# Designing a minibinder against a DUF4406 domain-containing protein

The binder covers an exposed strand edge on its target, a DUF4406 domain-containing protein, along with the hydrophobic patch beside it. The binder's first strand pairs with that edge, while its first helix lies across the patch.

Target sequence: MDIKKIYISGKITGLPVREAIAKFRSAAEKIRRFGFEPVSPFDNGLPLEADWAEHIGKDISLLLRCDAIYLLDDYEKSEGARIELCIALHRRMPVFMNVRPKLGFFSVQTFEDYDKEKV

Starting binder, 78 residues: MNLEEMIIKLAKNMLENGEDAFFFIIYSPSGKPYAIVIFINDGKITFEVYDYDDKRLVMVLSSKDAEEFRRALRRLLE

A model of the two together, with the target as the first chain:
Amino acid sequence: MDIKKIYISGKITGLPVREAIAKFRSAAEKIRRFGFEPVSPFDNGLPLEADWAEHIGKDISLLLRCDAIYLLDDYEKSEGARIELCIALHRRMPVFMNVRPKLGFFSVQTFEDYDKEKV
Amino acid sequence: MNLEEMIIKLAKNMLENGEDAFFFIIYSPSGKPYAIVIFINDGKITFEVYDYDDKRLVMVLSSKDAEEFRRALRRLLE
């Protein structure tokens, strides 16, 4: 399987806008440094104030054209990100995320609530 | 770039830039899901590979040589 485009998934709703933008931009820069094309929900072509249903619909469209999903560490606290992960898993898209080494990564990252030290 | 190459590139970046751990979910050609954790311990990169469905540890490899990881991943994925 060839990997070119990677969708960035994480919490947006409920965060200060500048914080959310910076978080996704930092992830995009990392993805580009590795030689991939990042795809961000902030570039979905909708105005920032469009309703949640319009955003998630467009974001799923972007995701389905990507080869892998990159999860931000706050994805569990985002309904949109959890929906996106569910779709990626159903479609057998590779998933990856940057994690902290000592937190029992496998069972916590894929199924359950994070303990607070993952932040 | 293929998935194996991506994982190796990330592992090399971790060694060079003093980095993070990464977690992956990947699929064999038969569709079997694996979870992989990559982290640095004592200046070596460690791969822990789990069967995704039953969470059983399948393989652990700790090395300074990225080519060892490439060979191991290749065997895992076909």

The structures are computed rather than measured, so every effect on binding is a prediction. Each step changes binder residues in the working design, the best so far, and is judged against it.

## Lys9 to Arg, Phe23 to Tyr, Phe24 to Tyr, Lys55 to Leu

Together these changes are expected to hurt badly, and none is kept. Both phenylalanines sit on the pairing strand, Phe23 against target Met97 and Val99, and Phe24 against target Phe96. Burying new hydroxyls there may be costly, but the variant cannot be placed reliably enough to tell.

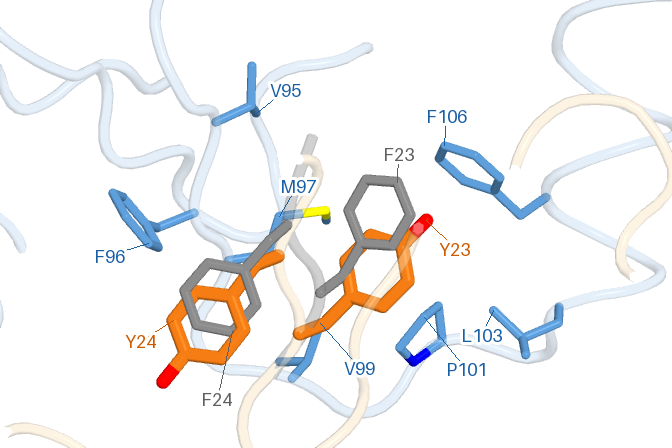
Phe23 to Tyr and Phe24 to Tyr near target Phe96 and Met97, with old side chains gray, new ones orange and target residues blue. In every panel, a dashed line is a polar contact in that particular model; some don't hold up in repeat predictions, and the text doesn't count them.

## Phe23 to Leu, Phe39 to Leu

This pair is also expected to hurt considerably and is dropped. Leu23 retains the old contacts and adds target Phe106, while position 39, on the second strand, makes no lasting contact either way. Binder Leu3 leaves target Pro94, but the contacts hardly explain so large a loss.

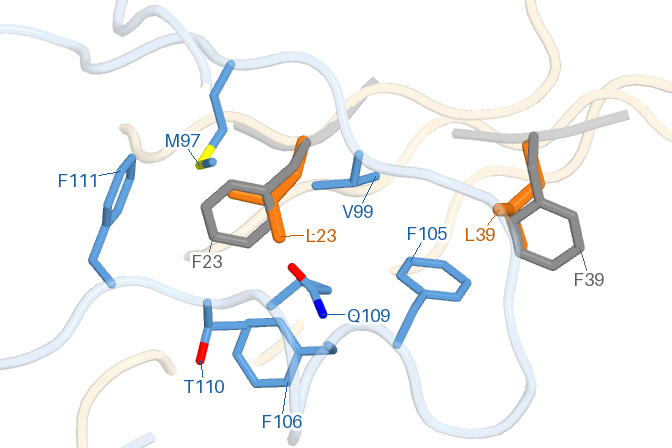
Phe23 to Leu and Phe39 to Leu near target Met97, Val99 and Phe106.

## Phe23 to Trp, Phe39 to Met

Expected to hurt greatly, these changes are discarded. Trp23 reaches target Phe105, but the binder shifts and its Ala21 loses a backbone hydrogen bond to target Val99. The bulkier ring may disturb the strand pairing.

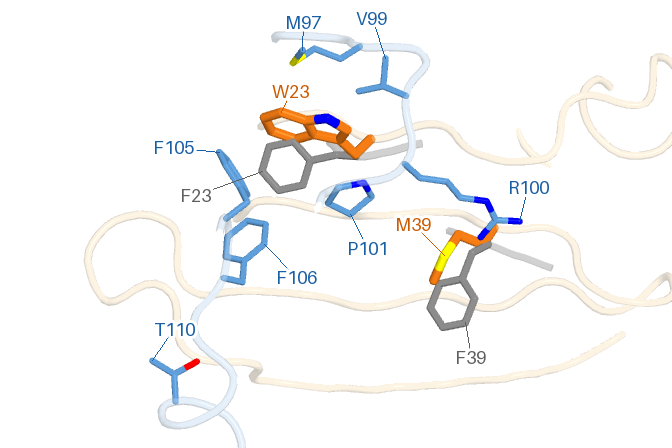
Phe23 to Trp and Phe39 to Met near target Val99 and Phe105.

## Asp20 to Val, Ala21 to Lys, Phe39 to Leu, Tyr52 to Leu

The set is expected to hurt severely, so the starting design stays. In the loop before the pairing strand, Ala21 makes backbone hydrogen bonds to target Asn98 and Val99. Lys21 loses both as the binder shifts, and lies near target Arg100, which probably repels it.

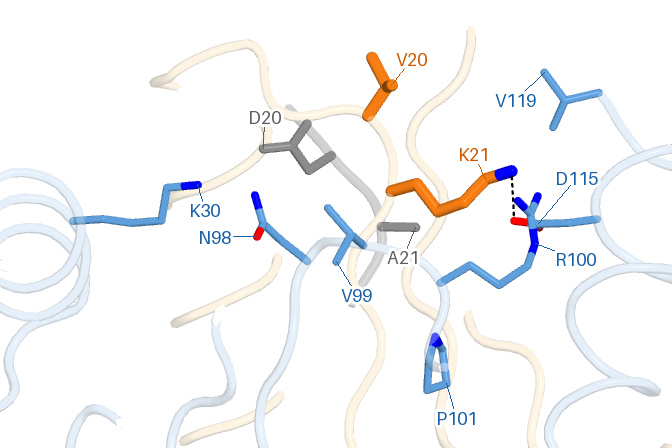
Ala21 to Lys and Asp20 to Val near target Asn98, Val99 and Arg100.

## Tyr27 to Trp, Ala35 to Asn

These changes are expected to help, and both enter the working design. On the pairing strand, Tyr27 rests only on target Arg92, whereas tryptophan also covers target Leu89 and Met93. Its broader hydrophobic face is the likelier contributor, since position 35 has no stable contact, but neither change is tested alone.

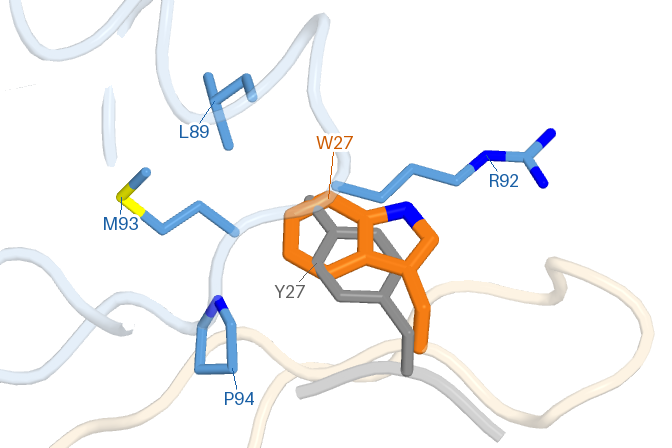
Tyr27 to Trp beside target Leu89, Arg92 and Met93.

## Phe23 to Leu, Val60 to Arg

Little difference is expected, and the working design stands. Leu23 keeps its backbone bond to target Met97 but trades packing there for target Gln109 and Phe111. Position 60 stays off the interface. Leucine therefore seems tolerable at 23, casting suspicion on its earlier companion, Phe39 to Leu.

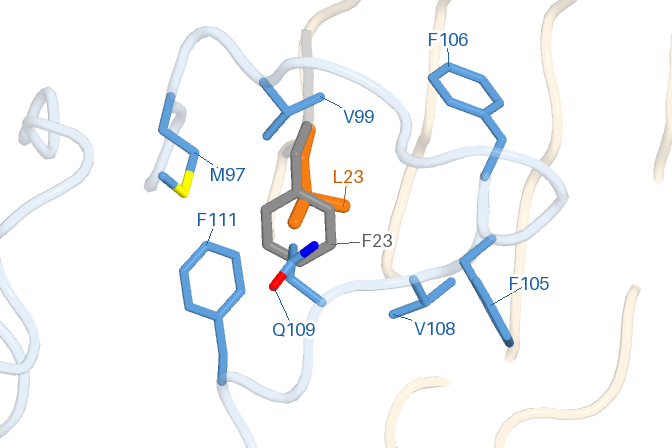
Phe23 to Leu among target Met97, Gln109 and Phe111.

## Met6 to Gln, Asp20 to Val

The two are expected to hurt substantially and are left behind. From the helix, Met6 fits against target Ile3, Phe36 and Phe96. Glutamine hydrogen-bonds to the target backbone but abandons both rings, and binder Met1 loses its hold nearby. A polar amide probably suits this greasy patch poorly.

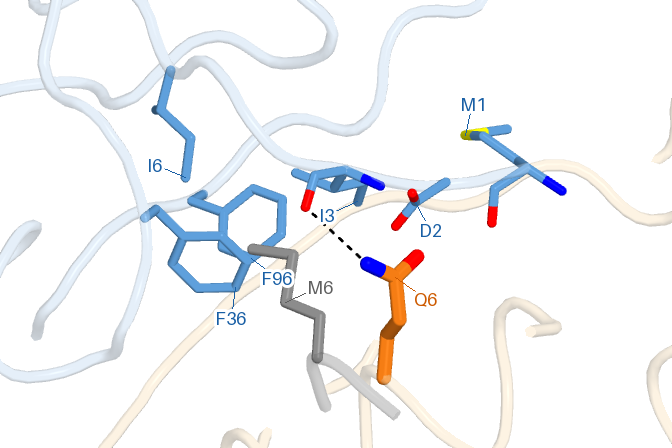
Met6 to Gln near target Ile3, Phe36 and Phe96.

## Leu3 to Asn, Phe24 to Tyr, Ile25 to Leu, Val37 to Ala

This combination is expected to hurt a great deal and is rejected. Asn3 gives up target Pro94, and Leu25 loses target Leu89, although Tyr24 still meets target Phe96. The binder moves, taking Met1 and Met6 off target Phe36, so the damage appears spread across helix and strand.

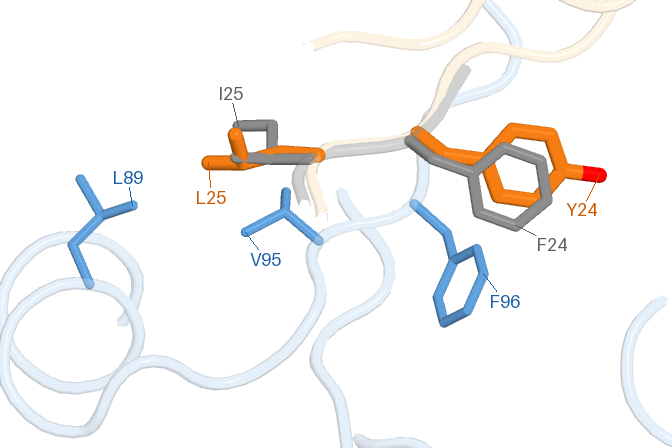
Ile25 to Leu and Phe24 to Tyr near target Leu89, Val95 and Phe96, with the old binder superposed on the new pose.

## Met6 to Phe, Tyr52 to Phe

The pair is expected neither to help nor to hurt, and is not adopted. Phe6 keeps methionine's partners and adds target Ile6, suggesting room for a larger hydrophobe. Losses elsewhere, including binder Glu19's salt bridge to target Lys30, may cancel any gain.

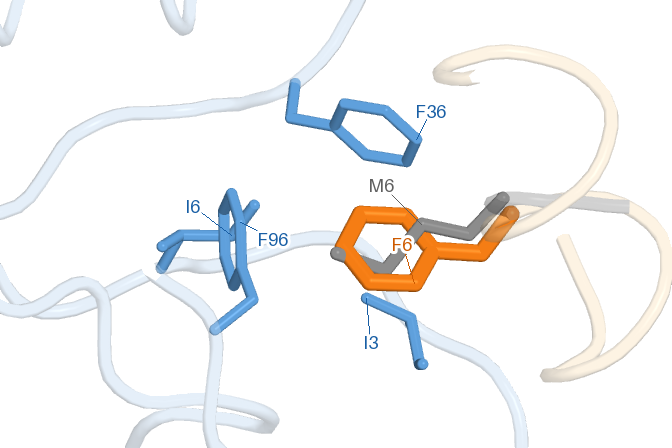
Met6 to Phe among target Ile3, Ile6, Phe36 and Phe96.

## Ile8 to Val, Ala21 to Pro, Phe23 to Leu, Tyr52 to Arg

As a group these are expected to help, and all are carried forward. Pro21 preserves the backbone bond to target Val99, while binder Asp20 takes over the bond to target Asn98. Proline may stiffen the loop in a useful shape. Leu23 now leans on target Phe111, Arg52 grazes target Glu112 and Asp115, and Val8 has no lasting contact. The credit cannot be divided.

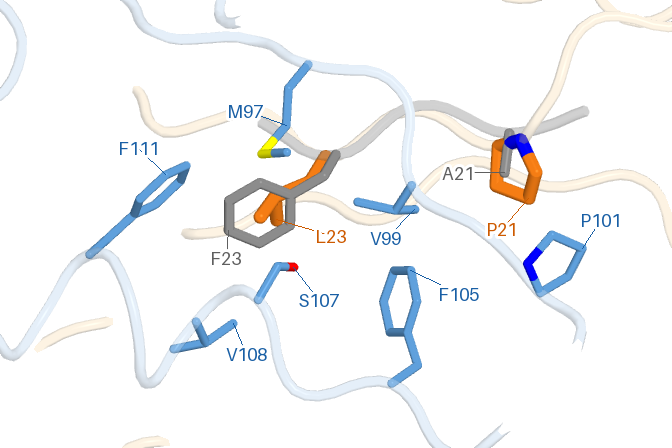
Phe23 to Leu and Ala21 to Pro near target Val99, Pro101 and Phe111.

## Met6 to Val, Lys9 to Met, Phe22 to Gln, Trp27 to Tyr

This step is expected to hurt heavily and is not retained. On the pairing strand, Phe22 lies against target Phe34, Phe96 and Asn98. Glutamine hydrogen-bonds to that asparagine but leaves both rings, while Tyr27 surrenders target Leu89 and Met93. Thinner hydrophobic packing at both sites is a plausible cause.

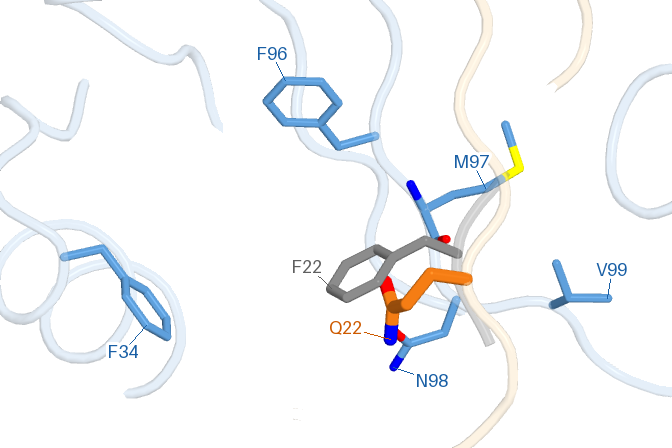
Phe22 to Gln near target Phe34, Phe96 and Asn98.

## Met1 to Gln, Leu3 to Met, Lys9 to Arg, Ile25 to Val

The changes are expected to hurt and are set aside. Gln1 loses the backbone bonds to target Asp2 and Ile3 and the packing against target Phe36. Arg9 drops a hydrogen bond to target Phe34, and the shorter Val25 no longer packs against target Leu89 or Val95. New contacts elsewhere apparently fail to compensate.

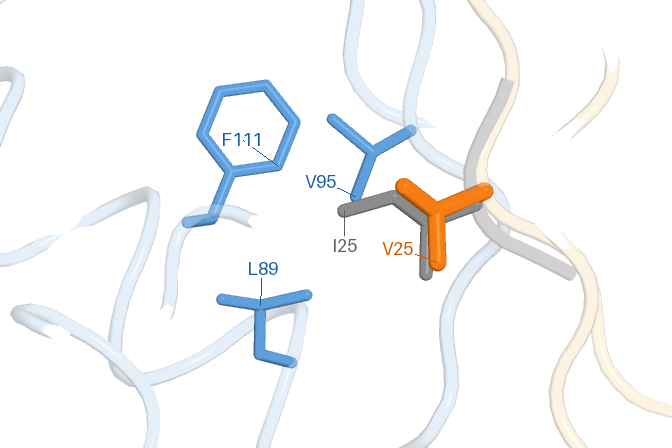
Ile25 to Val near target Leu89, Val95 and Phe111.

## Leu10 to Met, Asp20 to Asn

This pair too is expected to hurt, leaving the working design unchanged. In the helix, Met10 touches target Phe34 and Phe96 just as leucine does. Asn20 loses the backbone bond to target Asn98, which may loosen the loop.

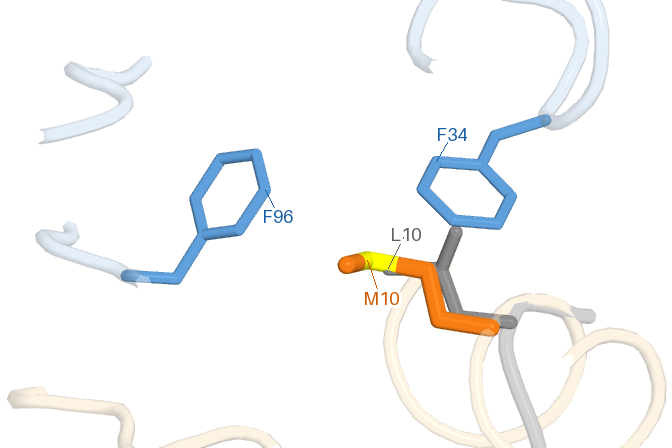
Leu10 to Met beside target Phe34 and Phe96.

## Glu19 to Leu, Ile25 to Val

These are expected to hurt markedly, and neither is kept. Leu19 exchanges the loop's salt bridge to target Lys30 for contact with target Phe34, and binder Leu10 comes off target Phe96. Val25 again loses target Leu89. Lost charge pairing and looser packing could both contribute.

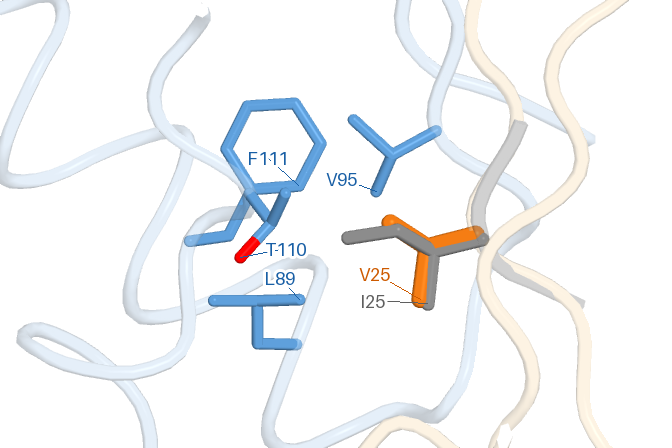
Ile25 to Val beside target Leu89, Val95 and Phe111.

## Leu3 to Val, Leu10 to Ile

These conservative helix changes are expected to help and join the working design. Val3 still meets target Pro94, and Ile10 still meets target Phe34 and Phe96. Binder Phe22 gains target Met97 while binder Met6 loses target Phe96. The helix may sit better, though the contacts offer no clear explanation.

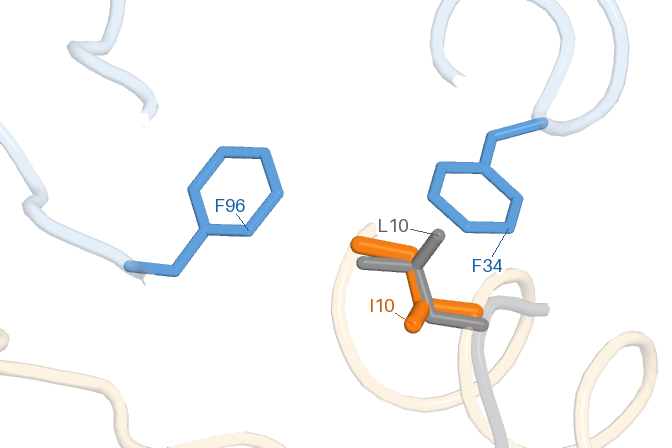
Leu10 to Ile beside target Phe34 and Phe96.

## Met1 to Leu, Glu19 to Val, Pro21 to Ser, Ile25 to Glu

The combination is expected to hurt severely and is discarded. With no dependable model of this complex, the reasons are conjecture. Val19 cannot form the salt bridges to target Lys30 and Arg33, serine may relax the loop, and Glu25 would put a charge against hydrophobic target Val95.

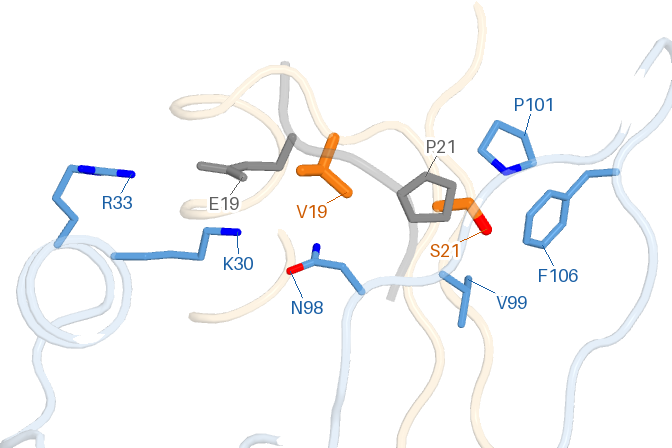
Pro21 to Ser and Glu19 to Val near target Lys30, Arg33 and Val99, with the variant superposed on the earlier pose.

## Met1 to Ile, Asp20 to Glu, Phe24 to Leu, Gly31 to Thr

Expected to hurt considerably, this set is dropped. Ile1 and Leu24 keep their packing partners, but backbone bonds to target Asp2, Asn98 and Val99 disappear, and binder Trp27 loses target Met93. Several small disruptions may add up.

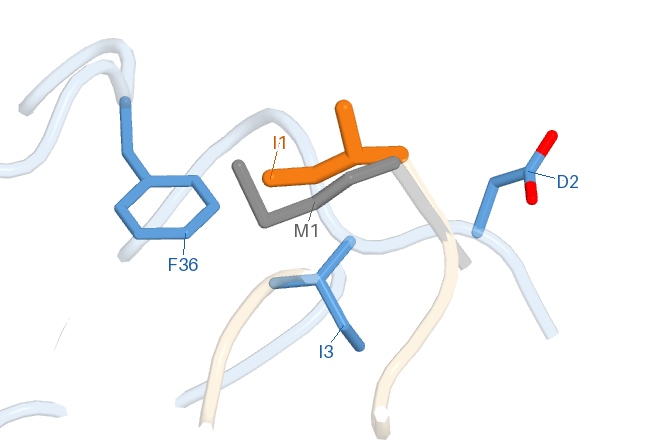
Met1 to Ile beside target Asp2, Ile3 and Phe36.

## Ile25 to Leu, Val37 to Leu, Tyr50 to Met, Arg52 to His

No appreciable effect is expected, so the working design remains. Leu25 keeps the backbone bond to target Val95 while its side chain moves to target Phe111. Met50 loses target Val108, and His52 loses the salt bridge to target Asp115. These outer contacts may be dispensable, or offset by binder Pro21's new bond to target Asn98.

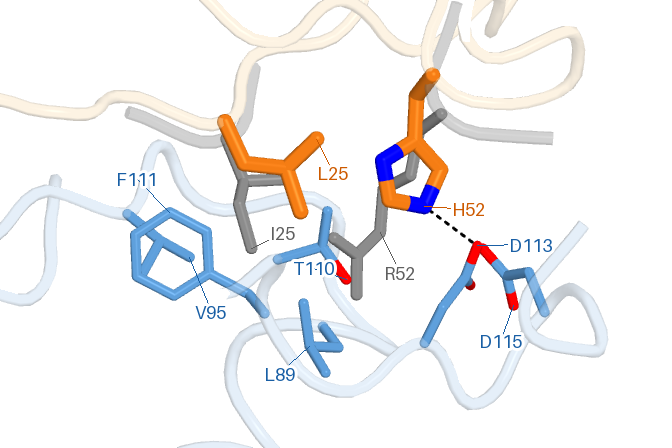
Ile25 to Leu and Arg52 to His near target Val95, Phe111 and Asp115.

## The final design and what the target wants

The best design carries Leu3 to Val, Ile8 to Val, Leu10 to Ile, Ala21 to Pro, Phe23 to Leu, Tyr27 to Trp, Ala35 to Asn and Tyr52 to Arg. It is predicted to bind far better than the start, through a confidently modelled interface.

Final binder: MNVEEMIVKIAKNMLENGEDPFLFIIWSPSGKPYNIVIFINDGKITFEVYDRDDKRLVMVLSSKDAEEFRRALRRLLE

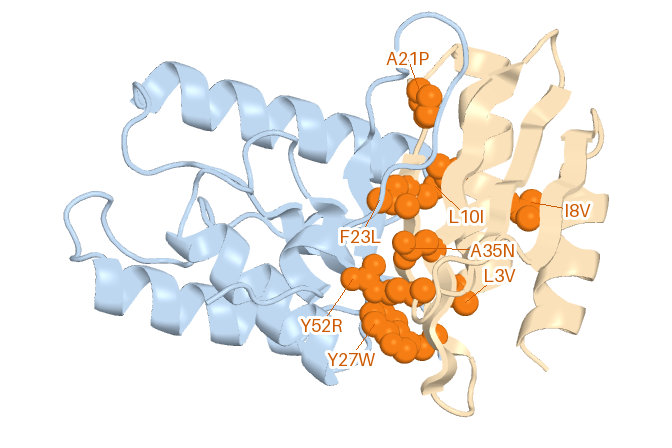
The final complex, with the target pale blue, the binder pale orange and side chains that differ from the start as orange spheres.

The predictions favor a binder whose residues 20 to 25 keep their backbone bonds to target Val95, Met97, Asn98 and Val99, with proline fitting well at 21. They favor phenylalanines at binder positions 22 and 24 against target Phe96, leucine or phenylalanine at 23, isoleucine or leucine at 25, and tryptophan at 27 across target Leu89, Arg92 and Met93.

Over target Ile3, Phe34, Phe36, Pro94 and Phe96, the models prefer binder Met1 and hydrophobic side chains at 3, 6 and 10. They also favor keeping binder Glu19 beside target Lys30 and Arg33, and binder Phe39, which ends up against target Phe106.

The predictions disfavor polar groups in the hydrophobic patch, a positive charge at binder position 21, tyrosine or tryptophan at 23, and valine or glutamate at 25. Because every change comes with others, each of these preferences remains an inference.